# Mutating a minibinder against carbon monoxide dehydrogenase

The target is carbon monoxide dehydrogenase from Chloroflexota, and the sequence used may be one domain of it.

Target sequence: MDITGSQKVKAPRPQVFEALQNPEILKNCIPGCEAAEFVDFPSGRQLKLTVLLNIPGLKGPYTVFLQTGEIVVPSRVVLIAEPTSSLGSVKATCAIDLSDDAEGTNLSYNTHAQLEGKIAATPDMIIKGAVKVALDQFFKNFEKQVSTTRA

Starting minibinder, 65 residues: SDEPYEEFLDGIAEAAKEMPDKKKEYSDYVYEEIKIMRNSKGKSKEEKERRLKALIKAFKKIINQ

This is the structural model for those sequences.
């Protein structure tokens, strides 16, 4: 399934690009995220996120590994996340494209999600809606982190 | 009882409150689901009525914020 959206960010494109790879900024953009640290694997470096989910039935700390895919400096970052739960697993590939506009940067995202296990039986309305909301919340928080111009 | 369904709809309504610039998008999302549910086949009349009630409640909550 594919989920898309956009967010205007009042900051120059190179600054937005750098922020998308800053673990402290990403930590602050994810509700319930308590820790973010790099971890090295043979396959490459990943960002380990410790997230305290506030979803009834799924509450508690979760570990999410986030890695980058394709990068085109300073215009494109692909983020890959593989959260796992008792309901199944999700592999989400979020392609983020940055373009200049009159007020700063337009951030466009396109997320492809592959679901396995019991979560795949959930109605599409719930899954697509929940992912859309989660992504919009993430990028709204991101805009707030980046658009504050205090050096 | 459809607790996950109702919790999702409460969540999208809360998200619209937190992100007023997305309010129209989220109300349109729920409205489209109302239309789909009204035309759905293979669900019981009671299930459709229960889900429609939840959807309409969420829609009203979003637009009345």
């Amino acid at each position: 399934m594919d989920i898309t959206g956009s967010q205007k960010v009042k900051a120059p494109r190179p600054q937005v690009f750098e922020a998308l790879q800053n673990p402290e900024i990403l930590k602050n953009c994810i509700p319930g995220c308590e820790a973010a640290e790099f971890v090295d694997f043979p396959s490459g470096r990943q960002l380990k996120l410790t997230v305290l989910l506030n979803i009834p039935g799924l509450k508690g700390p979760y570990t999410v590994f986030l890695q980058t895919g394709e990068i085109v400096v300073p215009s494109r970052v692909v983020l890959i996340a593989e959260p796992t739960s008792s309901l199944g697993s999700v592999k989400a590939t979020c392609a983020i494209d940055l373009s200049d506009d009159a007020e700063g940067t337009n951030l466009s995202y396109n997320t492809h999600a592959q679901l396995e296990g019991k979560i795949a039986a959930t109605p599409d309305m719930i899954i697509k809606g929940a992912v859309k909301v989660a992504l919009d919340q993430f990028f709204k928080n991101f805009e707030k982190q980046v658009s504050t111009t205090r050096a | 009882s459809d607790e996950p369904y109702e919790e999702f709809l409460d969540g999208i309504a809360e998200a619209a409150k937190e992100m007023p610039d997305k309010k129209k998008e989220y109300s349109d999302y729920v409205y489209e689901e109302i239309k789909i549910m009204r035309n759905s086949k293979g669900k019981s009349k009671e299930e459709k009525e229960r889900r429609l009630k939840a959807l309409i409640k969420a829609f009203k909550k979003i637009i009345n914020q």

The site centers on a target helix, where M125, I126, G129, A130 and V133 form a nonpolar surface next to the polar K132, D136 and Q137. A target loop carrying P56 lies alongside. The binder meets this site with its first two helices.

All structures and outcomes here are computed predictions, not laboratory measurements. Each design is made from, and compared with, the best one so far, called the reference.

## P4K+E33Q

P4K+E33Q is predicted to bind better than the starting design. In binder helix 1, P4 has no lasting target contact, while K4 grazes target G57 and I126. In helix 2, Q33 rests against target M125 as E33 does, possibly benefiting from being neutral beside a nonpolar side chain. Binder E7 and I12 lose contact with target P56 and V133, respectively. Neither mutation is isolated, and both enter the reference.

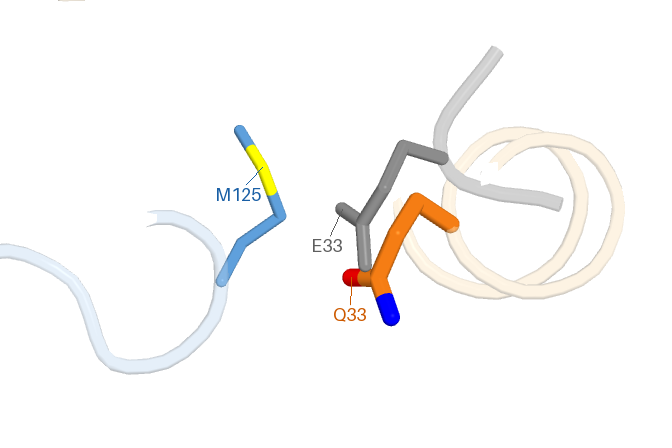
E33Q beside target M125, with the old side chain in gray, the new one in orange and target residues in blue. Dashes in these pictures mark polar contacts in a single prediction; the discussion ignores those that don't recur across predictions.

## F8D+A15G

F8D+A15G is predicted to destabilize the complex. Binder F8 covers target M125, I126, G129 and A130, whereas D8 keeps only I126 and A130. Further along helix 1, G15 scarcely reaches target V133, and the binder shifts position. A charge on a nonpolar surface and a helix-loosening glycine could each be costly. Both are dropped.

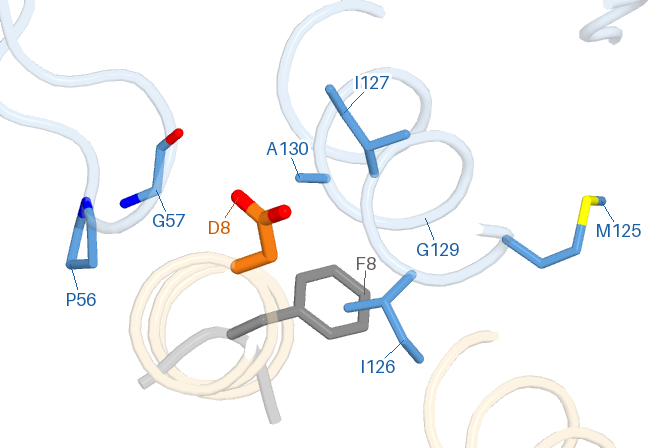
F8D with target residues including M125, I126, G129 and A130.

## E18K+M19N

With E18K+M19N, the design is predicted to bind worse. K18 gives up binder E18's faint contact with target Q137. In the following binder loop, M19 lies across target D136, Q137 and K140, but N19 reaches only K140. Losing methionine's long, flexible side chain may matter, though the charge reversal could also contribute. The reference stands.

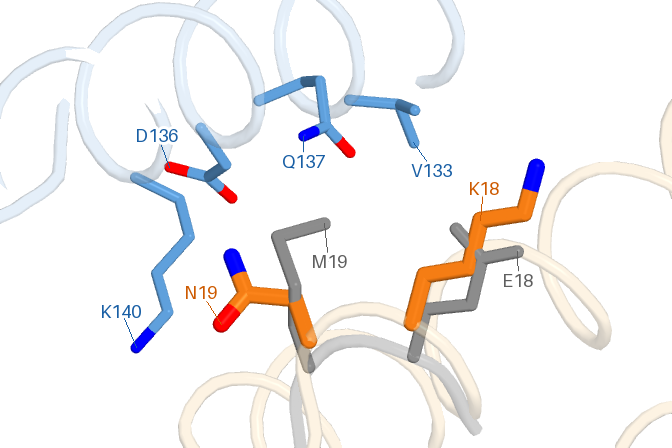
E18K+M19N near target V133, D136, Q137 and K140.

## Y5F+F8W

The pair Y5F+F8W is predicted to bind worse. Binder position 5 stays against target M125 without its hydroxyl. W8 hydrogen-bonds to the backbone of target I126 but leaves G129 and A130, and binder Y29 loses its packing with target M125 and K128 and its hydrogen bond to G129. The bulkier ring may disturb its neighbors, a cost that a new bond from binder E18 to target Q137 apparently does not repay. Neither mutation is kept.

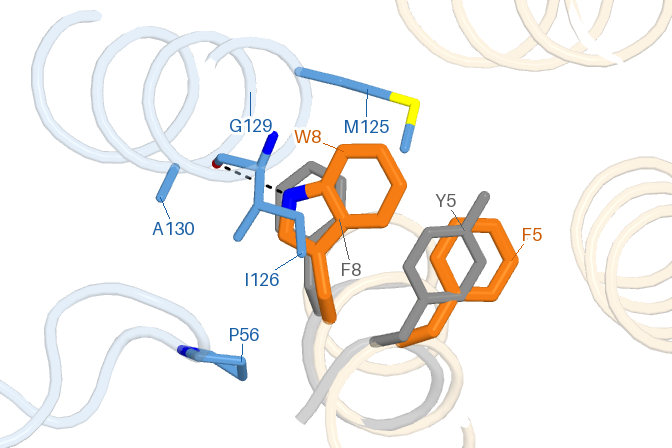
Y5F+F8W against target P56, M125, I126, G129 and A130.

## Q33E+R38I

Q33E+R38I, both in binder helix 2, is predicted to destabilize the complex. Position 33 touches target M125 either way, and position 38 makes no consistent target contact. Binder I12 even gains target G129, so the contacts do not explain the result. It fits a preference for neutral Q33, but R38I could equally be responsible. The reference keeps Q33 and R38.

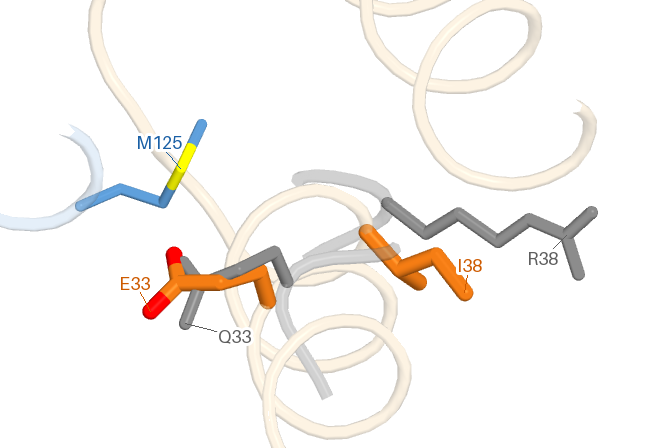
Q33E+R38I, shown with target M125.

## G11F

G11F is predicted to stabilize the complex. Glycine at this point in binder helix 1 only brushes target P56, while phenylalanine reaches I55 and P56 in the target loop and V133 on the target helix. Binder E7 and I12 also regain target P56 and V133. The ring probably fills a nonpolar gap between loop and helix, and replacing glycine may steady the binder's own helix. G11F joins P4K+E33Q in the reference.

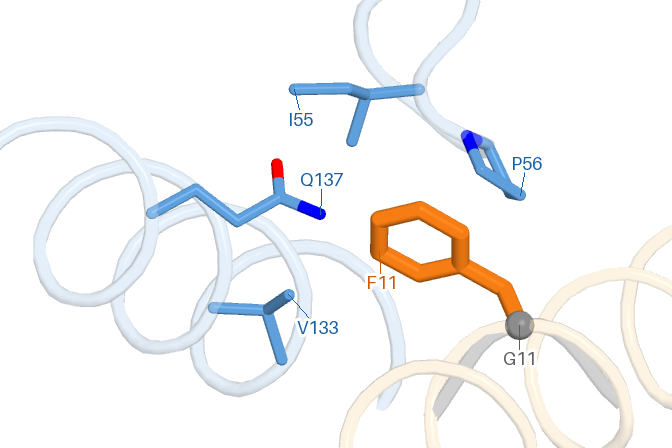
G11F among target I55, P56, V133 and Q137.

## F8Y

The F8Y design is predicted to bind far worse. Binder Y8 retains target I126 and A130 but trades M125 and G129 for P56, G57 and I127. Binder E25 also ends up near target D136, another negative charge. Since tyrosine adds only a hydroxyl, the likely cause is a snug, nonpolar site that cannot accept this group without moving the ring. F8 stays.

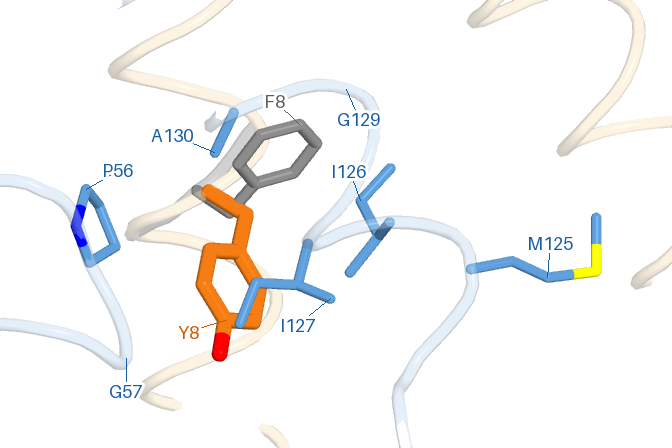
F8Y with target P56, G57, M125, I126, I127, G129 and A130.

## F11L

F11L is predicted to bind about as well as the reference. Leucine holds target P56 and V133 but misses I55. Elsewhere, binder Y5 gains target I126 and binder M19 loses target K140. An aliphatic side chain seems sufficient at position 11, but it offers no advantage, so F11 is retained.

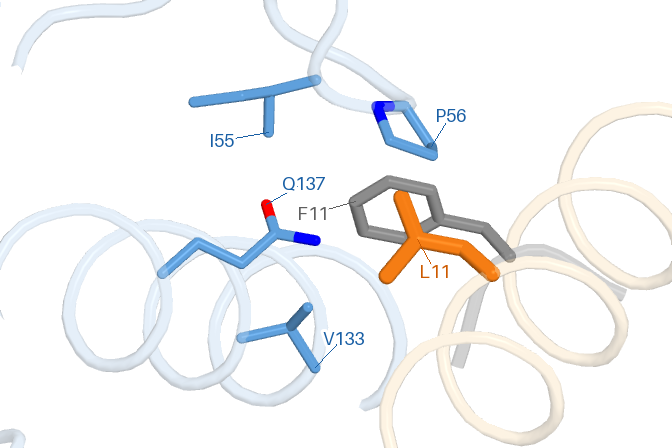
F11L beside target I55, P56, V133 and Q137.

## K23R

Predicted binding is essentially unchanged by K23R. Neither lysine nor arginine at this binder helix 2 position engages the target consistently, and the positive charge is conserved. Binder F11 loses target I55 at no evident cost. The mutation is not carried forward.

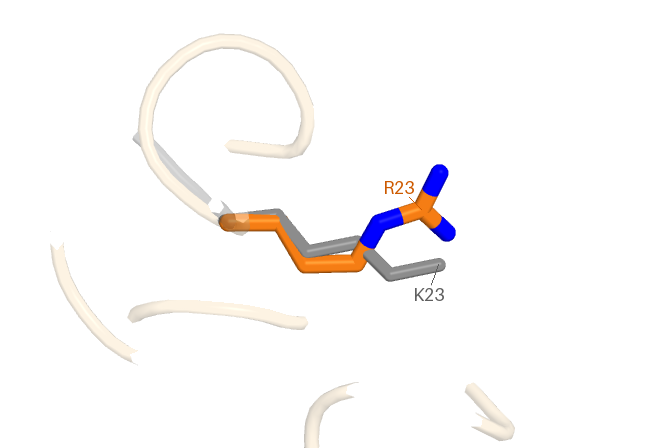
K23R, with no target residue near enough to be drawn.

## Y26F

Y26F is predicted to destabilize the complex greatly. In the reference, Y26 of binder helix 2 lies against target K132 and V133 and hydrogen-bonds to D136. The variant cannot be placed reliably on the target, so its contacts are unknown. Only the hydroxyl is removed, which suggests that the bond to D136 helps fix the binder in position. Y26 remains.

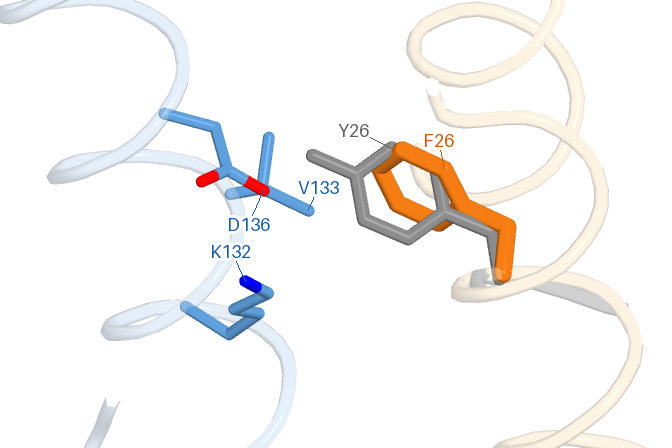
Y26F laid onto the reference's pose, with target K132, V133 and D136.

## D21E+K61R

D21E+K61R leaves the predicted stability of the complex about the same. In binder helix 2, the longer E21 forms a salt bridge with target K140 that D21 lacks, while position 61 in helix 3 stays out of the interface. Binder Y5 gains target I126. A peripheral salt bridge may add little because water already solvates both charges well. The reference is unchanged.

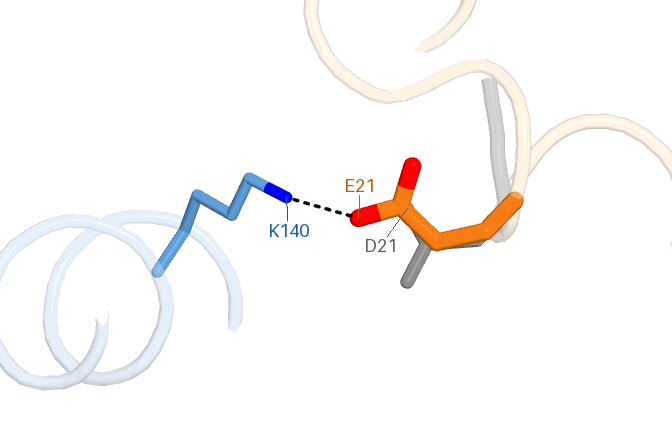
D21E next to target K140.

## E18Y+K22T

With E18Y+K22T, the design is predicted to bind much worse. It has no dependable placement from which to read new contacts. In the reference, binder E18 merely skims target Q137, whereas binder K22 hydrogen-bonds to the backbone of target S6 and forms a salt bridge with D136. Short, neutral threonine is unlikely to replace these interactions, making K22T the stronger suspect, though it is not tested alone. Both mutations are discarded.

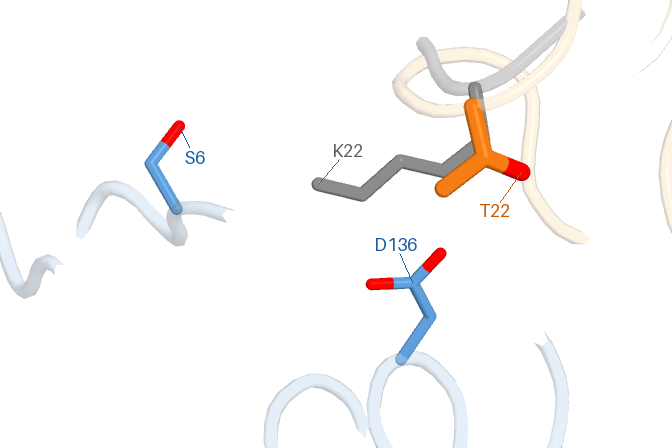
K22T overlaid on the reference's pose, with target S6 and D136.

## F8W+E25M

F8W+E25M is predicted to destabilize the complex severely. No trustworthy bound arrangement emerges. The pair enlarges binder F8, which fits over target G129 and A130, and removes the charge behind binder E25's salt bridge with target K132. F8W accompanies a smaller loss in Y5F+F8W, hinting that E25 matters, but the references and partner mutations differ. Neither is adopted.

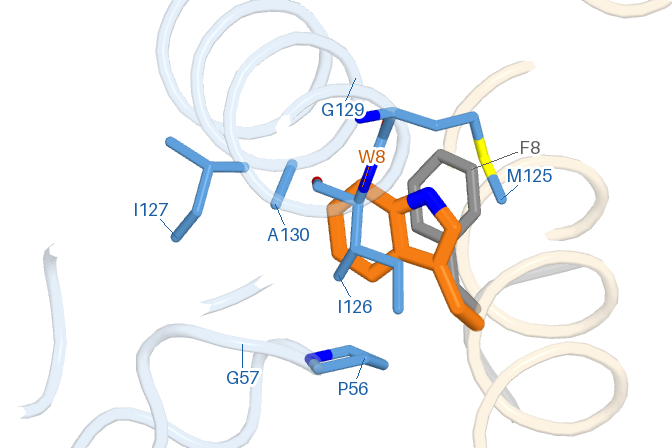
F8W superimposed on the reference's pose, with target residues including M125, I126, G129 and A130.

## F11E+E18W

The F11E+E18W design is predicted to bind far worse. Binder E11 keeps target V133 but lets go of I55 and P56, and binder Y29 loses its hydrogen bond to target G129. W18 lies against target Q137 and K140, making more contact than E18 does. Placing a carboxylate in the nonpolar gap is a plausible cause, although harm from tryptophan cannot be excluded. The reference stands.

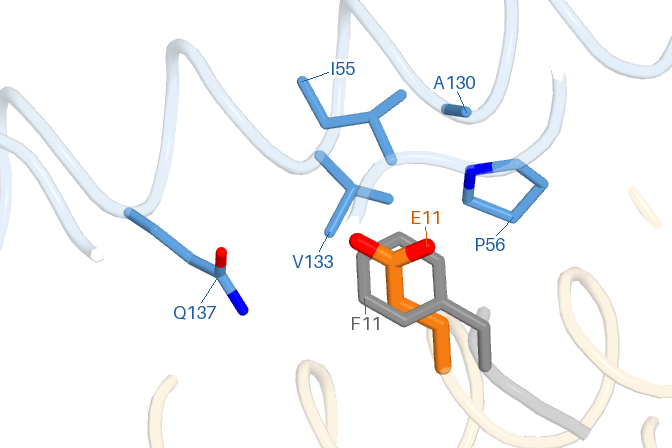
F11E amid target I55, P56, A130, V133 and Q137.

## A15L

A15L is predicted to destabilize the complex strongly. Both side chains touch target V133 from binder helix 1, but the surroundings change. Binder E7 loses its salt bridge with target K59, and binder I12 and M19 lose target V133 and D136, respectively. New contacts appear with target P123, I55 and K132. Leucine probably needs more room than this close approach allows, forcing the interface to rearrange. A15 is kept.

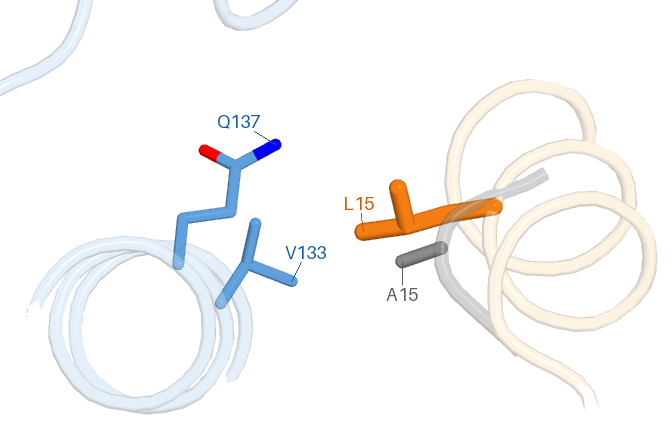
A15L facing target V133 and Q137.

## Y5R

With Y5R, the design is predicted to bind worse. Arginine, early in binder helix 1, preserves the contact with target M125 and adds P123. Binder F8 gains target I55, while binder E25 approaches the similarly charged target D136. An aromatic ring may cover methionine better than a flexible, charged chain does, though the contacts leave this unsettled. Y5 stays.

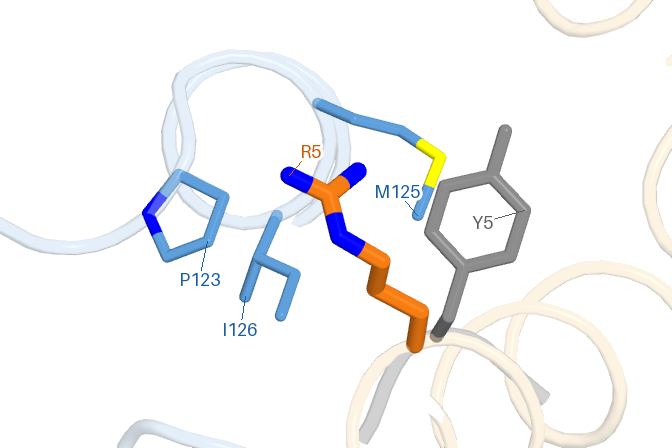
Y5R near target P123, M125 and I126.

## F11I

F11I makes no appreciable difference to predicted binding. Isoleucine keeps target P56 but loses I55 and V133, and binder K4 picks up target P56. Together with F11L, this suggests that a nonpolar side chain against P56 matters more than the full reach of the ring. The reference retains F11.

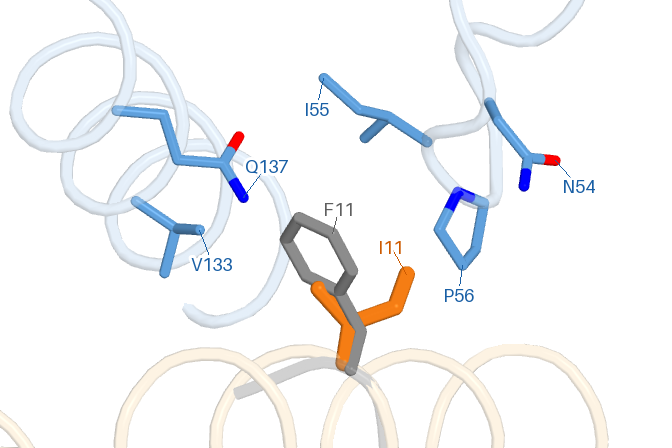
F11I with target N54, I55, P56, V133 and Q137.

## F8A

F8A is predicted to bind worse. Alanine touches target P56 and I126, giving up M125, G129 and A130. Binder Y5 and I12 gain target I126 and G129, respectively, but binder F11 loses target I55 and binder K22 loses its salt bridge with target D136. A methyl group likely leaves the site underfilled, so F8 is retained.

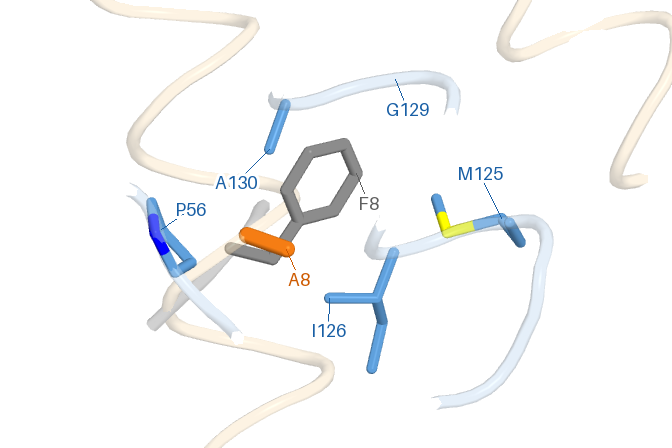
F8A beside target P56, M125, I126, G129 and A130.

## The final design: P4K+G11F+E33Q

The best design overall carries P4K+G11F+E33Q. It is predicted to bind far better than the starting design, and its interface is modelled with confidence.

Final sequence: SDEKYEEFLDFIAEAAKEMPDKKKEYSDYVYEQIKIMRNSKGKSKEEKERRLKALIKAFKKIINQ

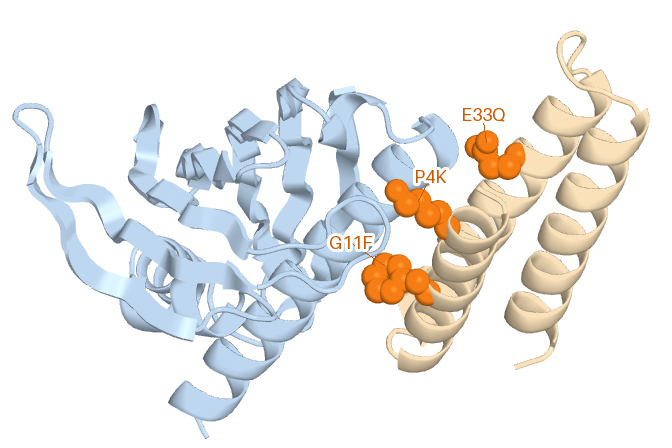
The whole final complex, with the target in pale blue, the binder in pale orange and the side chains of P4K+G11F+E33Q as orange spheres.

## What this target wants from a binder

On binder helix 1, the predictions favor closely fitted nonpolar side chains. Position 8 does best as phenylalanine over target M125, I126, G129 and A130. Position 11 accepts phenylalanine, leucine or isoleucine against target P56. Alanine is preferred to leucine at 15, opposite target V133, and tyrosine to arginine at 5.

On binder helix 2, they favor specific polar interactions, most clearly Y26's hydroxyl bonded to target D136. Binder K22 and E25, paired with target D136 and K132, also appear worth keeping, as do binder K4, M19 and Q33, although this evidence comes from double mutations. Binder Y29 bonds to the target backbone but is never varied.

The predictions disfavor a hydroxyl or a much smaller side chain at binder position 8, extra bulk at 15 and, less certainly, tryptophan at 8 or negative charge at 8 or 11. They reward preserving the central fit more than adding contacts at the rim.